Scientist: How does a small helical binder grip a surface that mixes acidic side chains with a tyrosine and exposed loop backbone? That is the problem posed by this site on a bacterial NlpC/P60 domain-containing protein.

The target sequence is: MAERIHVPARFLTIPYNGAIHPGVDHPTDLSTGANCQVFAYAVLKHFGLDLPPLRSSDLWDDTIHTRMVAELEPLDLLLFGPTADAYGAHVALYLGKGEAIHLSKAVGTPAIWPIERFVTTERYRVFIGAKRVLASVDQTPPLAL

The starting minibinder is: MVREAVLAGMTPEAREDFLRYIQYRRRQRGLPPLADPSADISEEEFEEILERYLALRKARGEPPPFKQ

This is the structural model for those sequences.
Amino acid sequence: MAERIHVPARFLTIPYNGAIHPGVDHPTDLSTGANCQVFAYAVLKHFGLDLPPLRSSDLWDDTIHTRMVAELEPLDLLLFGPTADAYGAHVALYLGKGEAIHLSKAVGTPAIWPIERFVTTERYRVFIGAKRVLASVDQTPPLAL
Amino acid sequence: MVREAVLAGMTPEAREDFLRYIQYRRRQRGLPPLADPSADISEEEFEEILERYLALRKARGEPPPFKQ
Repeated sequence: MAERIHVPARFLTIPYNGAIHPGVDHPTDLSTGANCQVFAYAVLKHFGLDLPPLRSSDLWDDTIHTRMVAELEPLDLLLFGPTADAYGAHVALYLGKGEAIHLSKAVGTPAIWPIERFVTTERYRVFIGAKRVLASVDQTPPLAL
Repeated sequence: MVREAVLAGMTPEAREDFLRYIQYRRRQRGLPPLADPSADISEEEFEEILERYLALRKARGEPPPFKQ
């Protein structure tokens, strides 16, 4: 595939819901909405990439399930914030061709933005960095807790 | 204590979030996590981290963390 990633239409109608954040039980289809992270992880799961429910700062610090990358590829997680502090950072999913999909409180529903749009938006003006889900075979069973 | 009054004045959501932020800031400084950040944090560290937290929320366009 040489084109931008196509996100299925069902994802484009999911409303923002800040109460549905990583660690909160929620329907798999996101019928109760999602915050930016839960949304991004759900799109990743549709494409066969699984992550534990990491909050933004834990995602940024993670070295087990993701790695930091300098050059963007489709399905990379992008972190934005008003400063370089990753706590509470906004998470978007890179689609390729300089565009990312995200779900924000301000827009209220999923949007595809050029990367430039994020960095010209005050609350997202700092591109903190990109994390890539490790594509190696996931042989680790889920924690049985 | 000033710490206790500030925490009591936060909404439950913001209090929980701020206590996580304390542990995050400590981790970034290479410090061990506190067993109970609401009780174990010094007043000096609390005030410094609170100032950073309030600034961060404001920069993100979030409402004040306090009860109305």

Colleague: The structures and binding effects we discuss may be plausible, but all are computed rather than measured. The binder's second helix supplies most of the interface. Its Asp17, Tyr21 and Tyr24 gather around target Tyr87, while Tyr21, Tyr24 and Arg25 make polar contacts with target Asp85 in the same loop. On a target helix, Asp58 and Asp61 pair with binder Arg27, and Asp61 also meets binder Gln28. From the binder's third helix, Leu56, Ala59 and Arg60 lie along the target loop between Pro82 and Tyr87.

Scientist: Binder Glu4, in the first helix, has no lasting contact with the target. Is E4A a neutral change as far as binding goes?

Colleague: Yes, it is predicted to be neutral. Alanine makes no contact either, which probably explains why. The starting design stays.

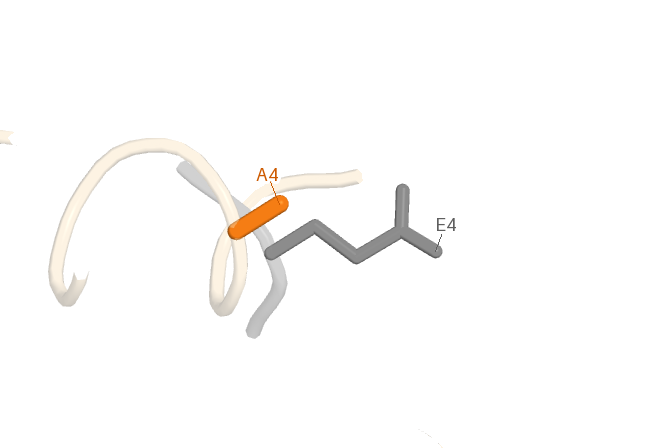
E4A is shown with the old side chain gray and the new one orange; target residues, blue in close-ups, are too distant to appear. In every panel, a dashed line is a polar contact in that particular model; the text goes by what most predictions agree on, which may be fewer bonds.

Scientist: Binder Tyr24 rests against target Ser57 and Tyr87, and hydrogen-bonds to Asp85 and the Ala86 backbone. Assuming the Y24L variant were built, would it beat the starting design?

Colleague: Probably not; it is predicted to fall far short, with no reliable binding pose. Leucine lacks both the ring and the hydroxyl, so hydrophobicity alone seems insufficient here.

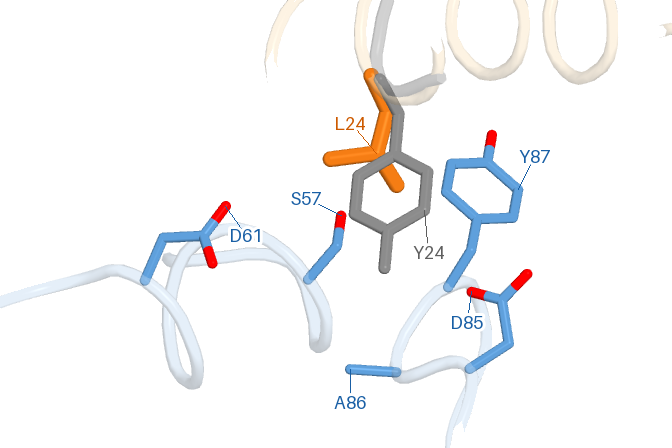
Y24L is laid onto the earlier design's pose beside target Ser57, Asp85, Ala86 and Tyr87.

Scientist: In the binder's third helix, Glu47 has no steady target partner, while Arg60 touches target Pro82 and hydrogen-bonds to the Tyr87 backbone. Does the binder bind better with E47L+R60I?

Colleague: No, the prediction is about the same, and neither mutation is kept. Ile60 still touches Pro82, and its backbone bonds to target Arg123. However, target Tyr87 loses the bond from position 60, a backbone bond with Asp17 and its packing with Tyr24. Gains and losses may cancel.

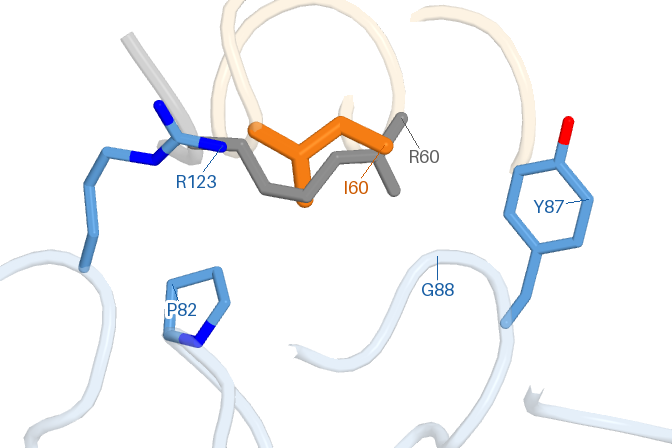
R60I is shown with target Pro82, Tyr87, Gly88 and Arg123.

Scientist: Say we engineered M10L+P65A into the binder, at loop positions that don't engage the target. Gain, loss, or no real change?

Colleague: A predicted gain, making this the best design so far. Neither new residue engages the target. Elsewhere, binder Arg20 gains packing against target Tyr87, and binder Tyr24 loses its bond to Asp85. The loops might influence how the helices sit, but the contacts don't clearly explain the gain or say which mutation matters.

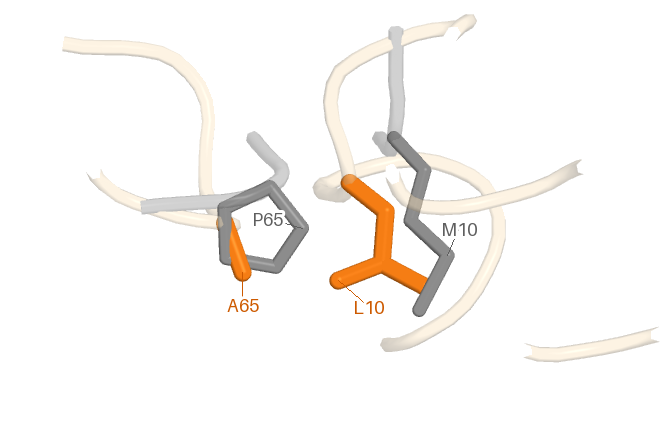
M10L+P65A is shown with no target residue near enough to draw.

Scientist: Binder Arg20 now lies against target Tyr87 and the like-charged Arg55, while binder Pro63, in a loop, has no steady contact. Is it correct to say that R20Y+P63W outperforms the best design so far?

Colleague: No, it is predicted to underperform badly. No dependable pose emerges, so I can't describe new contacts. Either bulky aromatic could be responsible, one by disturbing the interface and the other by altering the loop.

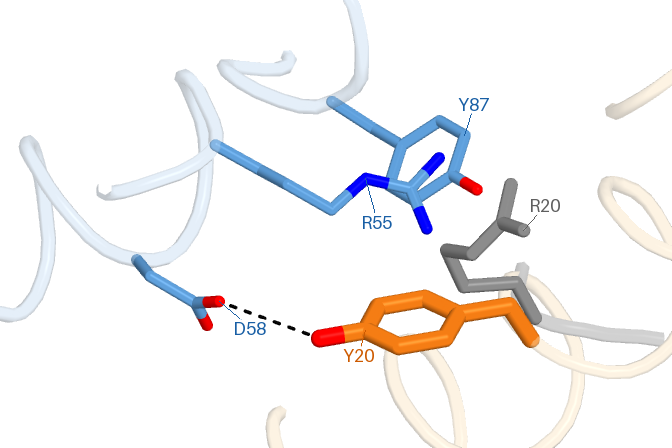
R20Y is shown with target Arg55, Asp58 and Tyr87.

Scientist: Binder Asp17 touches and hydrogen-bonds to target Tyr87, and binder Arg27 forms salt bridges with target Asp58 and Asp61. Is D17F+R27H neutral for binding?

Colleague: No, it is predicted to be strongly detrimental, leaving the binder's placement uncertain. Phenylalanine's side chain cannot supply aspartate's hydrogen bonding, and histidine is shorter than arginine and mostly uncharged. Either loss could account for it.

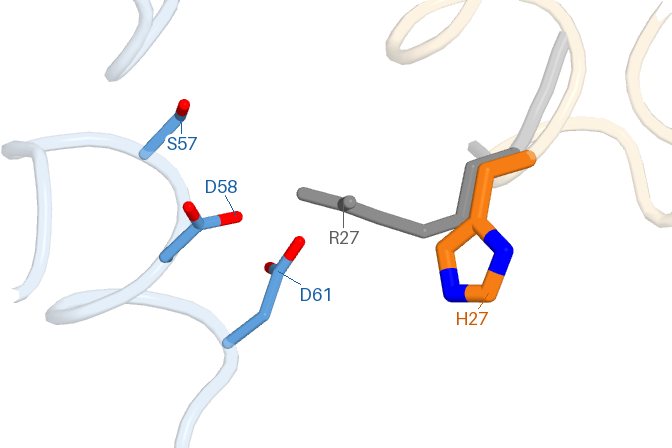
R27H is laid onto the earlier design's pose near target Ser57, Asp58 and Asp61.

Scientist: In the best design so far, binder Arg60 rests on target Pro82 and Gly88, and Arg20 on target Arg55 and Tyr87. If R20Y+R60M were built, would it beat that design?

Colleague: Probably not; its computed binding is far worse. Yet both new residues retain that packing. Tyr20 adds a hydrogen bond to target Asp58, Met60 a backbone bond to target Arg123, and binder Asp17 a salt bridge to Arg55. These contacts don't explain the drop, a reminder that extra contacts need not mean a better design.

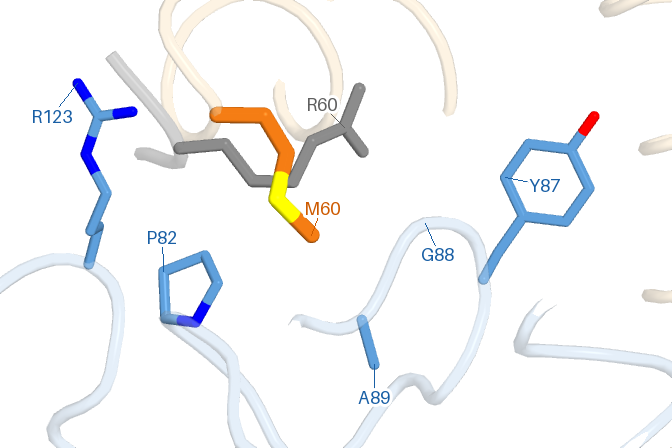
R60M is shown with target Pro82, Tyr87, Gly88, Ala89 and Arg123.

Scientist: Binder Tyr21 hydrogen-bonds to target Asp85 and leans on Tyr87, and binder Leu56 touches both. Does the binder bind better with Y21R+L56A?

Colleague: No, it is expected to bind much worse, and no convincing pose remains. Arginine could in principle pair with Asp85, but removing a ring while shrinking the leucine probably strips support from around Tyr87.

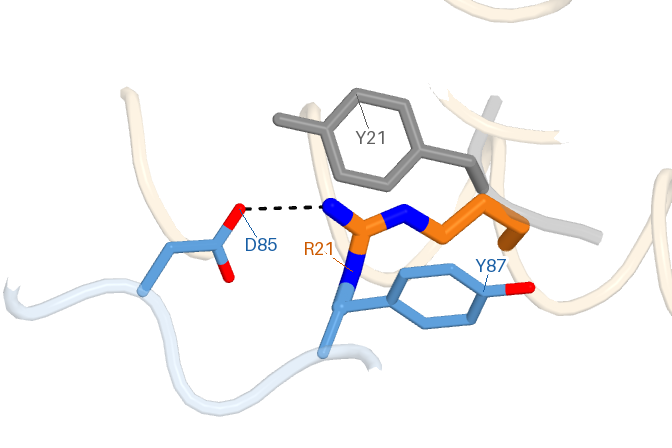
Y21R is shown with target Asp85 and Tyr87.

Scientist: Say we introduced Q28A+L56Y, replacing the glutamine bonded to target Asp61 and that same leucine against Asp85 and Tyr87. Gain, loss, or no real change?

Colleague: A large predicted loss, without a trustworthy pose. Alanine cannot make the glutamine's hydrogen bond, and tyrosine may crowd the target loop. Their effects can't be separated here.

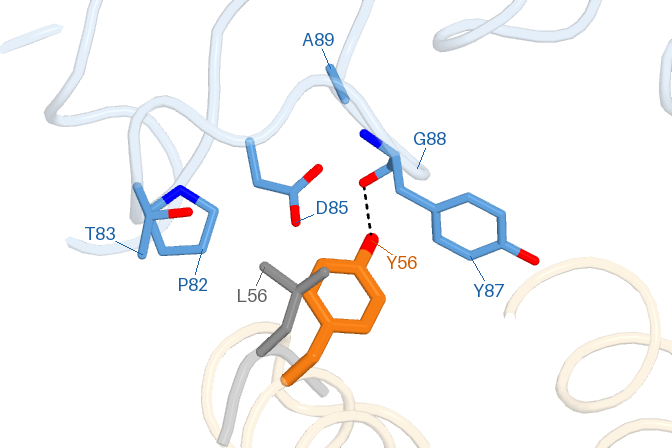
L56Y is shown beside the target loop, including Pro82, Asp85 and Tyr87.

Scientist: Binder Val2, in the first helix, makes no persistent target contact. Is it correct that V2A outperforms the best design so far?

Colleague: No, predicted performance is on par. Alanine also stays out of the interface, so the trimming appears to matter little. Valine remains.

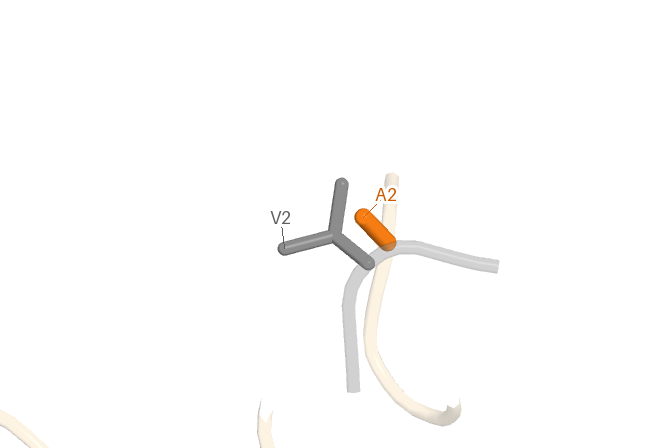
V2A is shown with no target residue in drawing range.

Scientist: Return to binder Arg60, against target Pro82 and Gly88. Is R60I on its own a neutral change?

Colleague: No, it is predicted to be detrimental. Ile60 keeps Pro82 but loses Gly88, and binder Arg20 no longer rests on target Tyr87. A branched, nonpolar side chain may fit this stretch of backbone poorly. The earlier even result included E47L and preceded the loop mutations, so it was a different comparison.

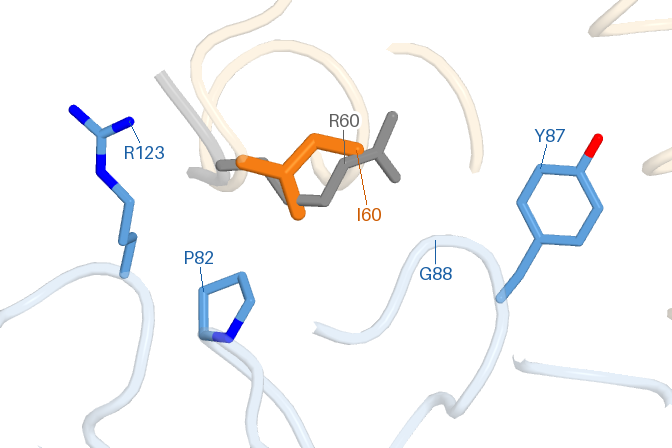
R60I appears beside target Pro82, Tyr87, Gly88 and Arg123.

Scientist: Binder Arg20 touches target Tyr87 and puts its positive charge next to target Arg55. Assuming R20E were built, would it beat the best design so far?

Colleague: Probably not; it is predicted to fall far short. Glu20 does form a salt bridge with Arg55, and binder Tyr24 regains its bond to target Asp85, but position 20 loses Tyr87. Arginine's reach may matter more than the local repulsion, and added negative charge may suit this acidic site poorly.

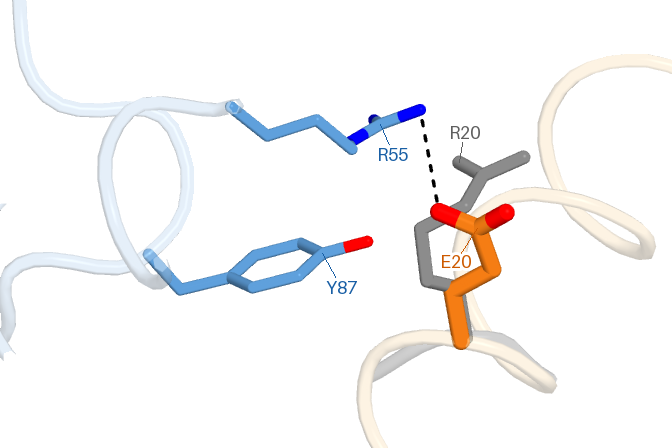
R20E is shown with target Arg55 and Tyr87.

Scientist: Does the binder bind better with R60Q, again replacing the arginine that lies on target Pro82 and Gly88?

Colleague: Yes, predicted binding improves, and R60Q joins M10L+P65A in the best design so far. Gln60 keeps the Pro82 packing and hydrogen-bonds to the backbone of target Tyr87 and Gly88. Its amide can both donate and accept hydrogen bonds, which probably suits exposed backbone better than arginine or isoleucine does.

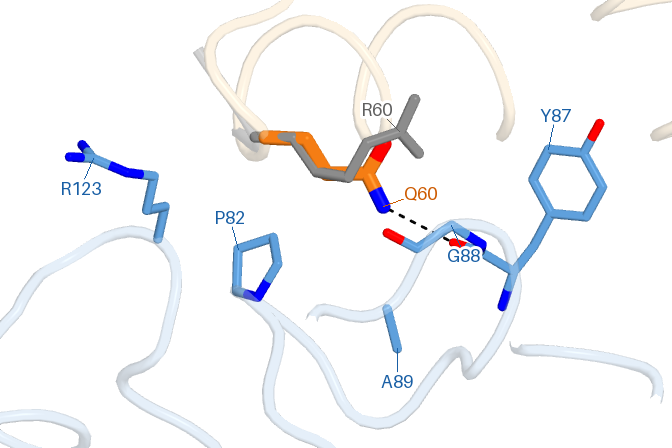
R60Q is shown with target Pro82, Tyr87, Gly88, Ala89 and Arg123.

Scientist: Binder Ala5, in the first helix, and Ala39, in a loop, have no regular target partners. Say we engineered in A5E+A39K. Gain, loss, or no real change?

Colleague: A computed gain, so both are carried forward. Neither new side chain makes a steady target contact, leaving the result unexplained by the interface. An effect on the binder's own fold is possible, but that is conjecture.

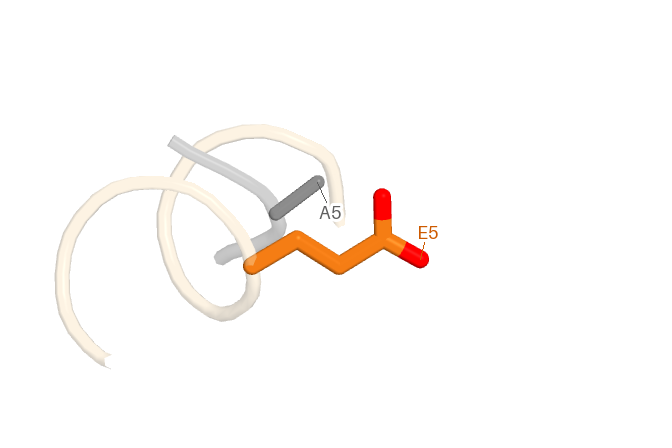
A5E is shown with no target residue close enough to include.

Scientist: In this updated design, binder Tyr24 sits against target Ser57 and Tyr87 without its original hydrogen bonds. Is it correct to say that Y24L now outperforms the best design so far?

Colleague: No, it is again predicted to underperform by a wide margin, with no reliable pose. Since those bonds are already absent, the ring's size and shape probably matter in themselves.

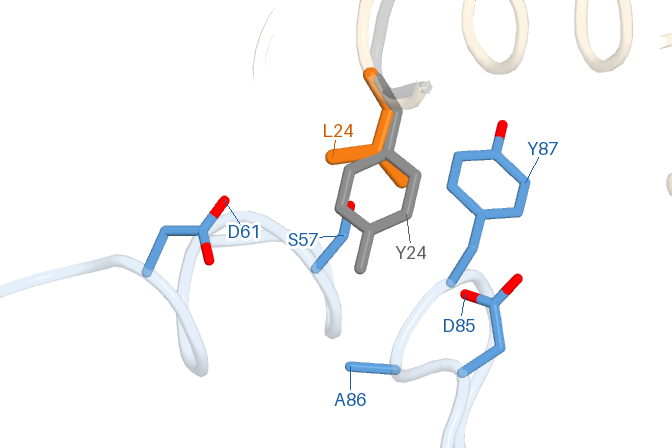
Y24L is overlaid on the earlier design's pose with target Ser57, Asp61, Asp85 and Tyr87.

Scientist: Y24T puts threonine in place of that same ring against target Ser57 and Tyr87. Is that neutral for binding?

Colleague: No, the modelled effect is severely detrimental, and the pose is again uncertain. Threonine has a hydroxyl but is probably too short to span the space that tyrosine fills.

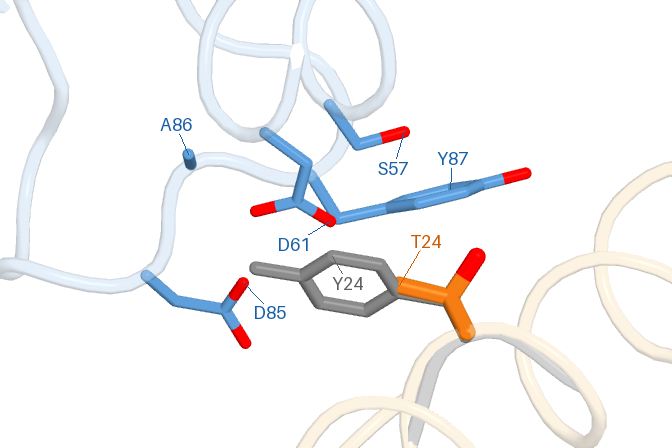
Y24T is overlaid on the earlier design's pose with target Ser57, Asp61, Asp85 and Tyr87.

Scientist: Binder Tyr21 and Leu56 both still contact target Asp85 and Tyr87. Assuming Y21N+L56M were built, would it beat the best design so far?

Colleague: Probably not; predicted binding is far worse, with no well-defined placement. Asparagine keeps polarity without the ring or reach, and methionine keeps hydrophobicity with a different shape. Either could loosen the fit around Tyr87.

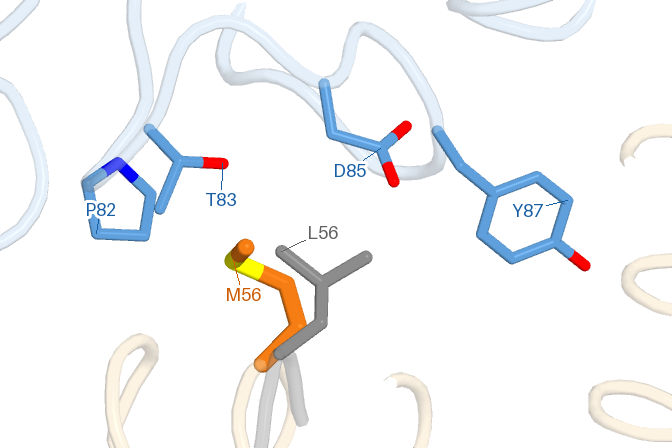
L56M is shown with target Pro82, Thr83, Asp85 and Tyr87.

Scientist: Which design comes out best overall?

Colleague: The one carrying A5E+M10L+A39K+R60Q+P65A. It is predicted to bind far better than the start, and its interface is modelled with confidence.

Its sequence is: MVREEVLAGLTPEAREDFLRYIQYRRRQRGLPPLADPSKDISEEEFEEILERYLALRKAQGEPPAFKQ

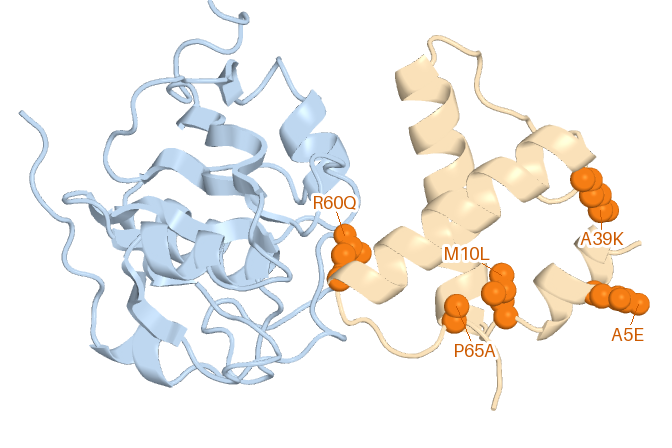
The whole final complex shows the target in pale blue and the binder in pale orange, with side chains that differ from the start as orange spheres.

Scientist: So what does this target want from a binder?

Colleague: The predictions favor surrounding target Tyr87 with binder Asp17, Arg20, Tyr21, Tyr24 and Leu56. Single mutations support a large aromatic ring at position 24 and arginine at 20, despite its like-charged neighbor. Support for aspartate at 17, tyrosine at 21 and leucine at 56 is less direct, since they change only in pairs.

The favored design also meets the target's acids with cations and hydrogen-bond donors: binder Arg25 at Asp85, Arg27 at Asp58 and Asp61, and Gln28 at Asp61, though none is varied alone. Binder Ala59 and Gln60 cover target Pro82, and glutamine at 60, which bonds to the loop backbone, is the only improvement traceable to one mutation. Positions outside the interface can help too, for unclear reasons.

The predictions argue against shrinking the interface tyrosines, placing isoleucine alone at 60, or trading Arg20 for an acid just to gain a salt bridge. They favor preserving the fit around Tyr87 and offering the adjoining backbone a neutral amide.